A binder to this site on a bacterial plasmid stabilization protein has to satisfy several kinds of chemistry at once. The target's strands and neighbouring helices present aromatic and aliphatic side chains, interspersed with charged residues and backbone groups that need new partners if water is displaced. The nanobody designs below are each compared with the reference, meaning the best design so far. Structures and outcomes alike are computed, so every change in binding is a prediction rather than a measurement.

The target sequence is: MYKAIFHKDAVKFYKRADTNLRKRINSAIEIILQNPRYHIHIKKLHGDLSNMYRYRLGDIRIIYEIHADIETIRIKVIEQRGSTYK

The starting nanobody, numbered sequentially along its chain rather than by an antibody scheme, is: EVQLVESGGGVVQPGGSLRLSCAASGFTIADYQMSWVRQAPGKGPEWVSSIIPGIDYTLYADSVKGRFTISRDNSKNTLYLQMNSLRPEDTALYYCAKENVDTGRADYSSQGTLVTVSS

A model of the two together, with the target as the first chain:
Amino acid sequence: MYKAIFHKDAVKFYKRADTNLRKRINSAIEIILQNPRYHIHIKKLHGDLSNMYRYRLGDIRIIYEIHADIETIRIKVIEQRGSTYK
Amino acid sequence: EVQLVESGGGVVQPGGSLRLSCAASGFTIADYQMSWVRQAPGKGPEWVSSIIPGIDYTLYADSVKGRFTISRDNSKNTLYLQMNSLRPEDTALYYCAKENVDTGRADYSSQGTLVTVSS
Repeated sequence: MYKAIFHKDAVKFYKRADTNLRKRINSAIEIILQNPRYHIHIKKLHGDLSNMYRYRLGDIRIIYEIHADIETIRIKVIEQRGSTYK
Repeated sequence: EVQLVESGGGVVQPGGSLRLSCAASGFTIADYQMSWVRQAPGKGPEWVSSIIPGIDYTLYADSVKGRFTISRDNSKNTLYLQMNSLRPEDTALYYCAKENVDTGRADYSSQGTLVTVSS
């Protein structure tokens, strides 16, 4: 089972989230840790030798890296679509 | 100097409970991601649980979910692992770790406390 490591930006977003949004983020993290590469809501991001993946369900988007050699998932960005533009 | 000193291990029957403690000095545990890791005889390290700095978010390996609870007491600068409904397969050396969020590896680990679950 992979361990999750949270970047400061992901922690900051989580801190601002209300209780309901935190529950949705928690469920998403569980899915990522269970199957970080293959899930209906997960897509590998393209780019120069990208180790990055995106989880997306509804308005929640999580960007993360897989470090298989140390069985670690680095959660880099958590965001809610529609909340980015006012 | 950073130190992590754990305690609370011992021998317990299946279905029993134990509470592990990890006292930290040289840094404030509330500022860092902290983990519990275990190593069963003849096996590699297995991540057990983490607590994320600055928030109430805790994570557990599937094998312990619903039975183990990670927590911290910032006034005592101490990390805890409450272990309930213990099984023989939980037998391992348990240690705590201060995680480095840039590398994904621990900066520091305690020496470990043995938990033996046997009938």

In the starting model, the binder's Gln33, in CDR1, hydrogen-bonds to the backbone of a target strand. CDR2 lies against the target's Phe6 and nearby helices, while CDR3 meets its Lys3, Ile5, Asp69 and Ile70.

The first design carries E99R and scores far below the reference. At the base of CDR3, Glu99 forms a salt bridge with the target's Lys3 and rests against its Ile5. Arginine reverses the charge, probably replacing attraction with repulsion, and the model no longer places the binder reliably.

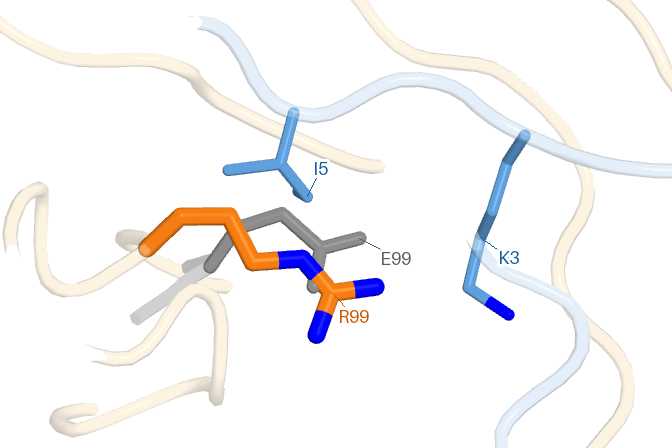
E99R is shown beside the target's Lys3 and Ile5, with the old side chain in gray, the new one in orange and target residues in blue. Here and below, any dashes link polar atoms that lie close in one sampled model; the discussion ignores those that don't recur across predictions.

Combining Y57V, L59I and G104D makes the nanobody much less likely to bind, by the model. In the reference, Tyr57 spans the target's Phe6, Tyr14, Asn26 and Ile29, Leu59 also meets Phe6, and the Gly104 backbone hydrogen-bonds to target Lys3. The variant yields no dependable complex. Valine is probably too short to replace the tyrosine ring, although any of the mutations could contribute.

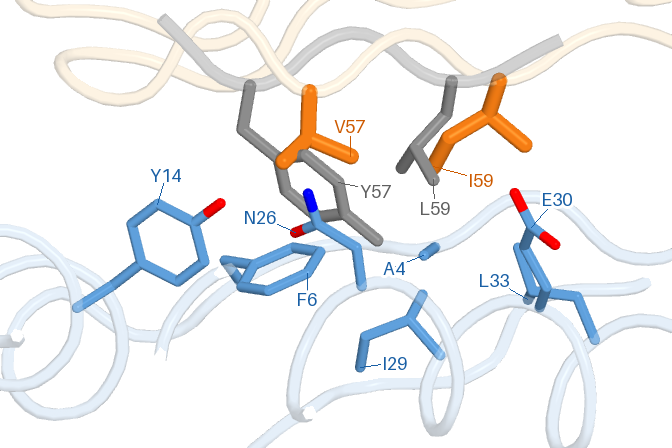
Y57V and L59I are shown among target residues including Phe6, Tyr14, Asn26 and Ile29.

The set I52N, Y57G and G104H is predicted to be very harmful. Asparagine puts a polar amide where Ile52 lies against target Phe6, glycine deletes the Tyr57 ring, and histidine adds bulk to CDR3. The binding geometry becomes uncertain. Loss of nonpolar cover around Phe6 is a plausible cause, but the effect at position 104 cannot be separated from it.

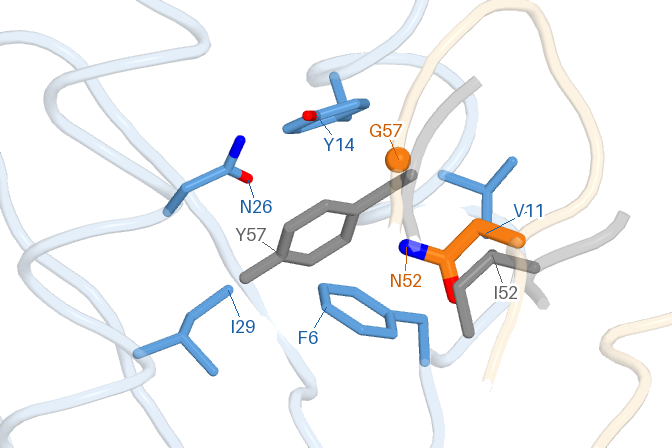
Y57G and I52N are drawn with the target's Phe6, Val11, Tyr14, Asn26 and Ile29.

With P53W, the design scores about level with the reference. Pro53 in CDR2 only grazes target Val11, whereas tryptophan settles against it, and the backbone of binder Asp102 gains a hydrogen bond to target Arg74. These added contacts bring no clear predicted benefit, and proline is retained.

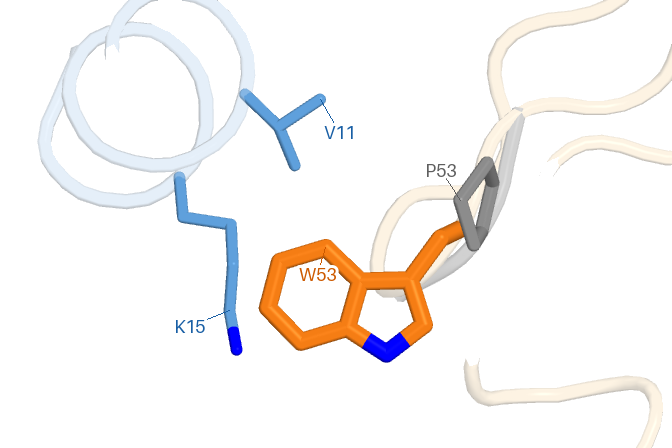
P53W is shown near the target's Val11 and Lys15.

A design with Q33I, E99D and D102Y scores far below the reference. Isoleucine cannot reproduce the hydrogen bonds from Gln33 to the backbone of target Ala4 and Phe6. Aspartate keeps the charge of Glu99 but has less reach toward target Lys3, and tyrosine enlarges a residue that only brushes target Arg74. With no reliable complex to inspect, the loss cannot be divided among them.

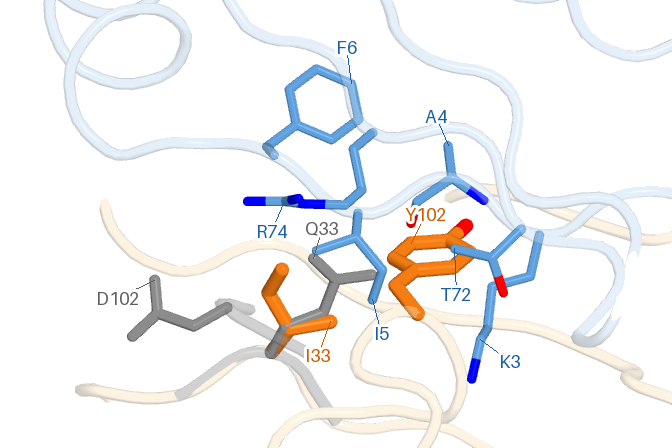
D102Y and Q33I are laid onto the reference pose, near target residues including Ala4, Phe6 and Arg74.

Together, Q33Y, I55V and Y57W are predicted to weaken binding. Tyr33 keeps a hydrogen bond to the backbone of target Phe6 but loses the one to Ala4. Val55 preserves contact with the target's Tyr14 and Lys15, while Trp57 reaches its Ile25 and hydrogen-bonds to its Asn26. Since the CDR2 contacts largely survive, poorer pairing with the strand is a reasonable suspect, though it is not isolated here.

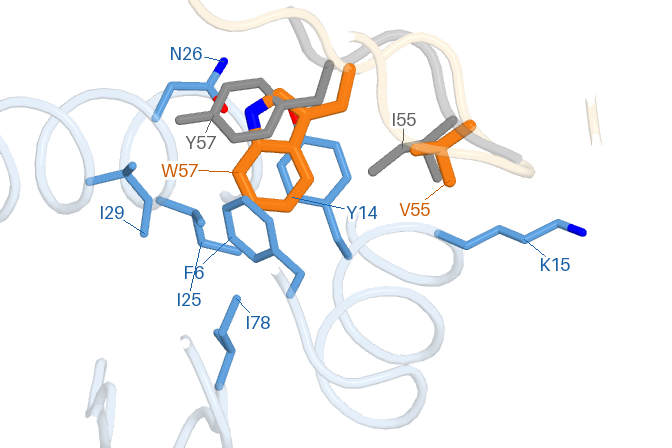
Y57W and I55V appear with target residues including Phe6, Tyr14, Lys15, Ile25 and Asn26.

The design bearing I52L, G54Y and Y57W scores above the reference. Leu52 maintains contact with target Phe6, and Tyr54, like the glycine before it, only skims target Lys15. Trp57 lies against the target's Phe6 and Tyr14, exchanges Ile29 for Ile25 and hydrogen-bonds to Asn26. The backbone of binder Asp102 also bonds to target Arg74. The gain belongs to the group, but it shows that position 57 can accommodate another aromatic ring. All three mutations pass into the new reference.

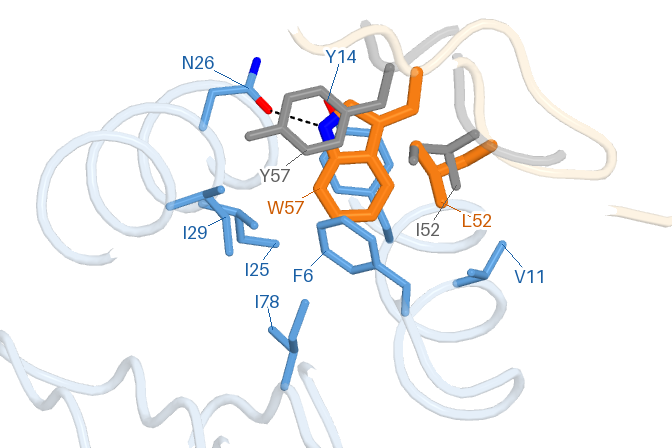
Y57W and I52L are shown with target residues including Phe6, Tyr14, Ile25, Asn26 and Ile29.

On this background, Q33A alone is predicted to be severely harmful. A glutamine amide can both donate and accept hydrogen bonds, which suits the exposed backbone of target Ala4 and Phe6. The alanine methyl group does neither, and the model finds no convincing placement for the binder. Because such bonds are directional, Gln33 may help to fix the orientation of the whole nanobody.

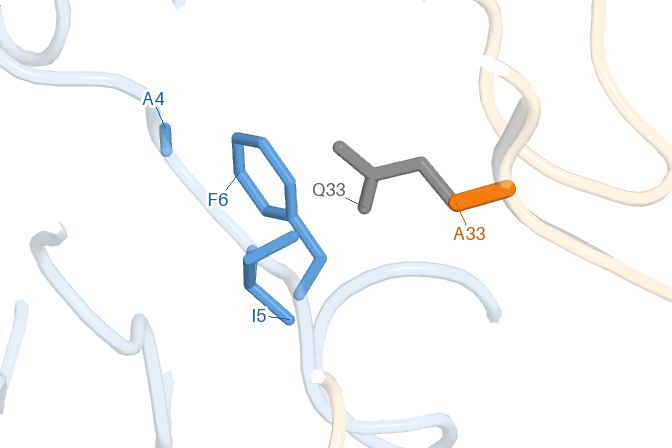
Q33A is laid onto the reference pose beside the target's Ala4, Ile5 and Phe6.

Introducing N100S, V101T and R105S into CDR3 gives a design predicted to bind more weakly. Position 100 remains at the margin of target Ile5. Thr101 keeps the backbone hydrogen bond to target Arg74 but loses the valine's packing against Ile5 and Phe6, as might follow from exchanging a methyl for a hydroxyl. Ser105 gives up the salt bridge to target Asp69 and most of the contact with Ile70. Either set of losses could account for the decline.

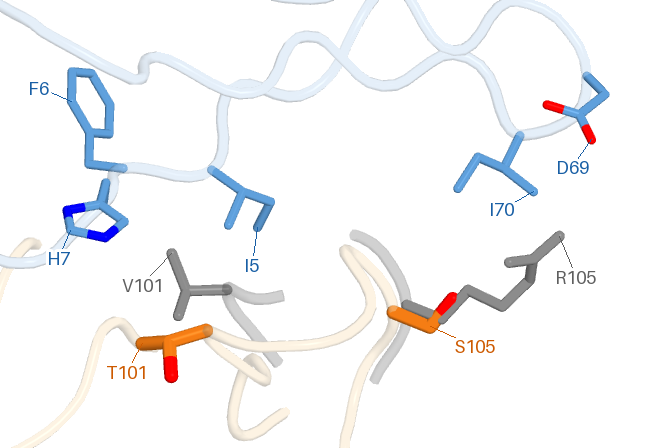
V101T and R105S are drawn with the target's Ile5, Phe6, His7, Asp69 and Ile70.

With P53F, E99Q and R105V, the model judges binding far less likely. Glutamine removes the charge that pairs with target Lys3, valine removes the one that pairs with target Asp69, and no trustworthy complex emerges. Position 53 has already tolerated a large ring, so the lost salt bridges are the likelier explanation, although their separate weights are unknown.

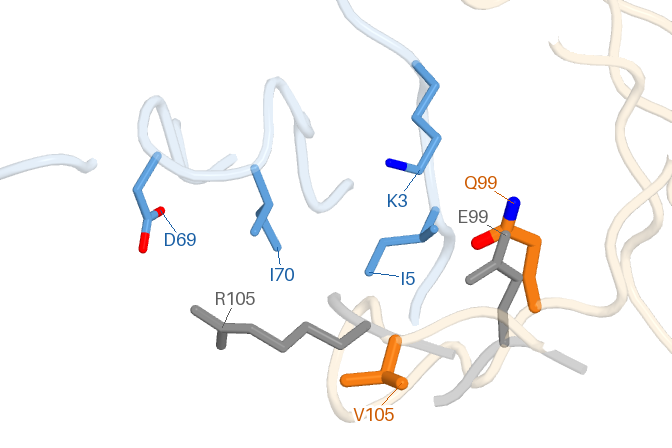
E99Q and R105V are shown with the target's Lys3, Ile5, Asp69 and Ile70.

The single mutation G104L is predicted to be helpful. Where glycine offers a backbone hydrogen bond to target Lys3, leucine instead extends across the target's Ile5, His67, Ile70, Thr72 and Arg74. Binder Val101 also gains packing against Arg74. Burying this patch, including the nonpolar portions of its polar residues, appears to outweigh the loss of the salt bridge from Arg105 to target Asp69 and of the contact between Gln33 and target Ile5. This design becomes the reference.

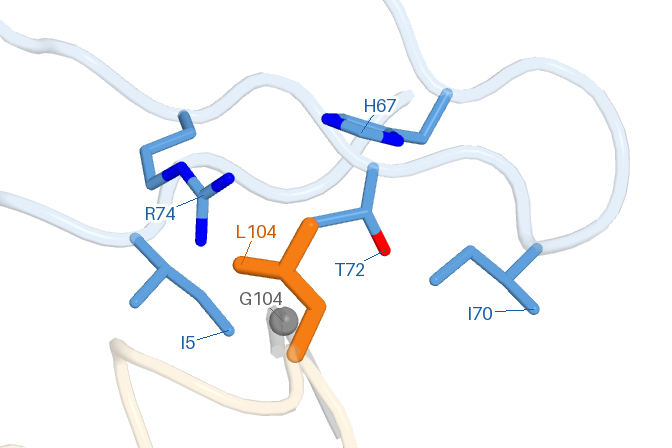
G104L is shown among the target's Ile5, His67, Ile70, Thr72 and Arg74.

A30D is predicted to be harmless, with no clear gain either. Neither alanine nor aspartate at this CDR1 position makes a persistent contact with the target, so the added charge presumably stays in water. The reference keeps Ala30.

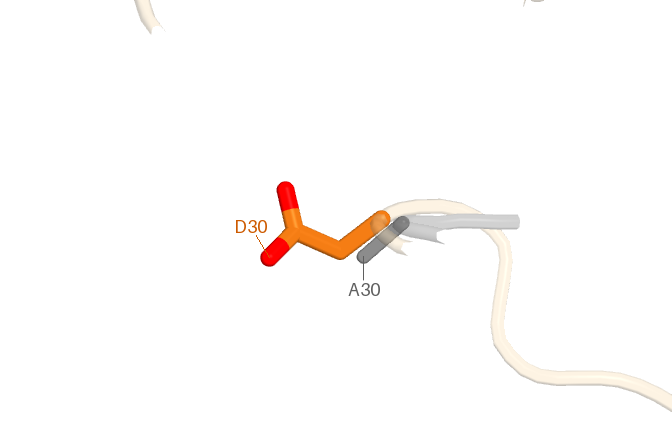
A30D is shown with no target residue close enough to be drawn.

The combination of P53Q, V101I and R105K scores below the reference. Gln53 meets target Val11, Ile101 adds target His7 to the valine's contacts, and binder Trp57 reaches target Ile78. Lys105, however, loses the arginine's hold on target Ile70 despite having the same charge. That loss or crowding at position 101 could matter, but the contacts do not clearly explain the result.

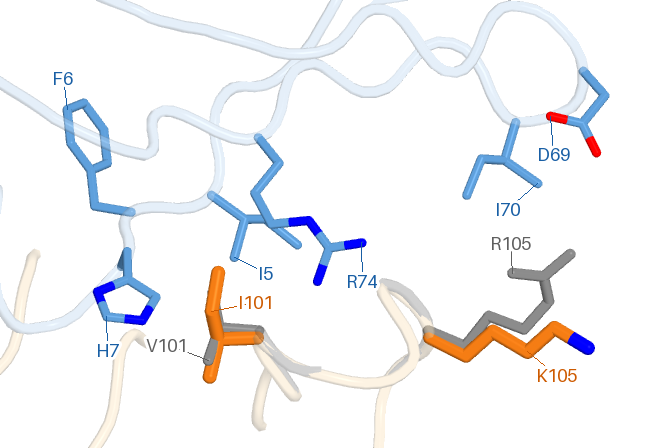
V101I and R105K appear beside the target's Ile5, Phe6, His7, Asp69, Ile70 and Arg74.

A design with L52I, I55T and W57Y is predicted to bind more tightly than the reference. Positions 52 and 57 return to their starting residues: Ile52 stays against target Phe6, and Tyr57 again spans the target's Phe6, Tyr14, Asn26 and Ile29. The smaller, more polar Thr55 keeps contact with target Tyr14 but not Lys15, and binder Gln33 regains target Ile5. Tyrosine may fit this background better than tryptophan, though no mutation is tested alone. All three are carried forward.

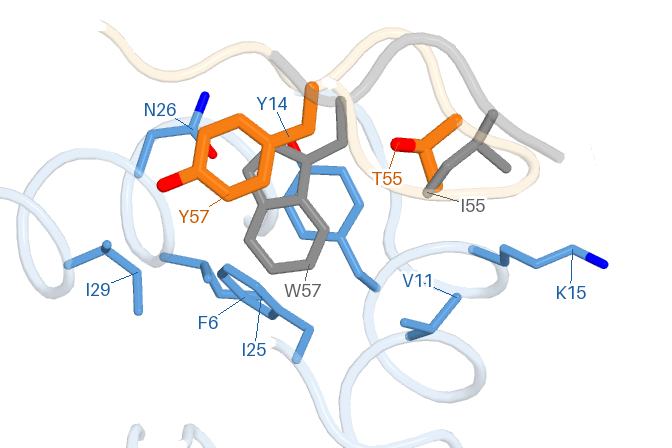
W57Y and I55T are drawn with target residues including Phe6, Tyr14, Lys15, Asn26 and Ile29.

D102P leaves predicted binding essentially unchanged. Proline preserves the backbone hydrogen bond to target Arg74, which suggests that the main-chain carbonyl matters more here than the side chain. Binder Ile52 and Thr55 gain contact with target Val11 and Lys15 respectively, while Leu104 loses target Thr72. The mutation is not kept.

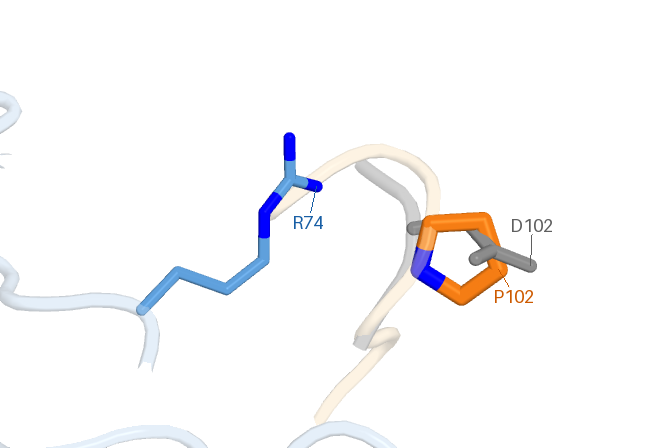
D102P is shown beside the target's Arg74.

The P53M design scores about the same as the reference. Proline already rests against target Val11 in this background, and methionine does likewise, while the binder's framework residue Trp47 picks up target Met1. As with tryptophan, a larger side chain at position 53 seems to add little, and the reference stands.

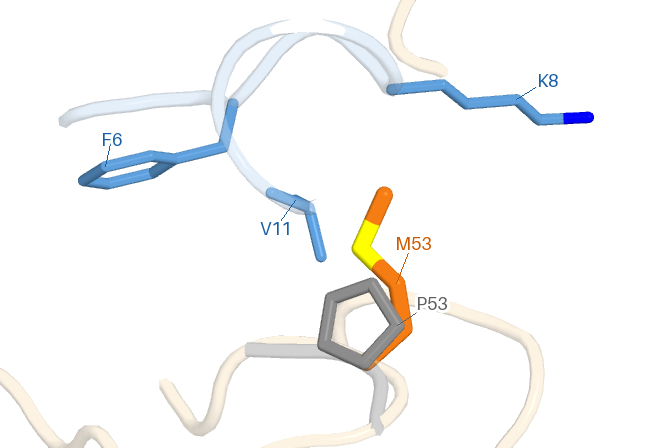
P53M is drawn with the target's Phe6, Lys8 and Val11.

The best design overall is therefore the one produced by L52I, I55T and W57Y. It differs from the start by G54Y, I55T and G104L, scores far above it, and has a confidently modelled interface.

Its sequence is: EVQLVESGGGVVQPGGSLRLSCAASGFTIADYQMSWVRQAPGKGPEWVSSIIPYTDYTLYADSVKGRFTISRDNSKNTLYLQMNSLRPEDTALYYCAKENVDTLRADYSSQGTLVTVSS

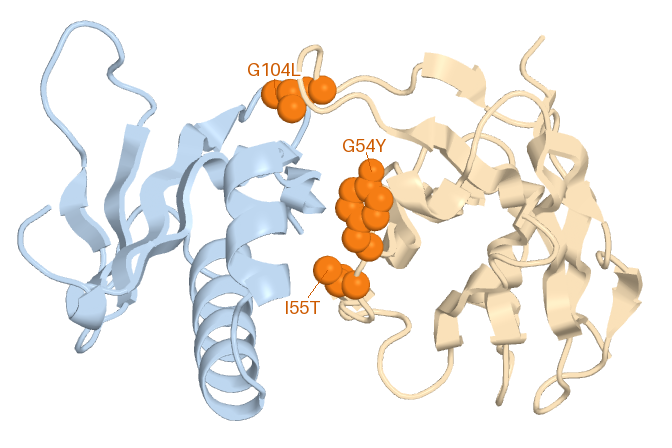
The whole final complex is shown with the target in pale blue, the binder in pale orange and the side chains of G54Y, I55T and G104L as orange spheres.

Against this target, the predictions favor a binder that combines precise polar anchors with broad nonpolar cover. The anchors are glutamine at position 33, paired with the backbone of target Ala4 and Phe6, and glutamate at position 99, paired with target Lys3. Around the target's Phe6 and adjoining helices, the favored designs have an aromatic ring at 57, with tyrosine in the best, flanked by aliphatic residues at 52 and 59. In CDR3, valine at 101 covers target Ile5 and Phe6, and leucine at 104 fills the patch running from Ile5 to Arg74. Tyr54 and Thr55 belong to the best binder, although their individual value is unresolved.

Positions 30, 53 and 102 tolerate the single mutations tried without a predicted gain. The changes to avoid are removing the amide at 33 and reversing the charge at 99. On the less direct evidence of combined mutations, the predictions also disfavor shortening or neutralizing Glu99, placing a small residue at 57, and replacing Val101 and Arg105 together.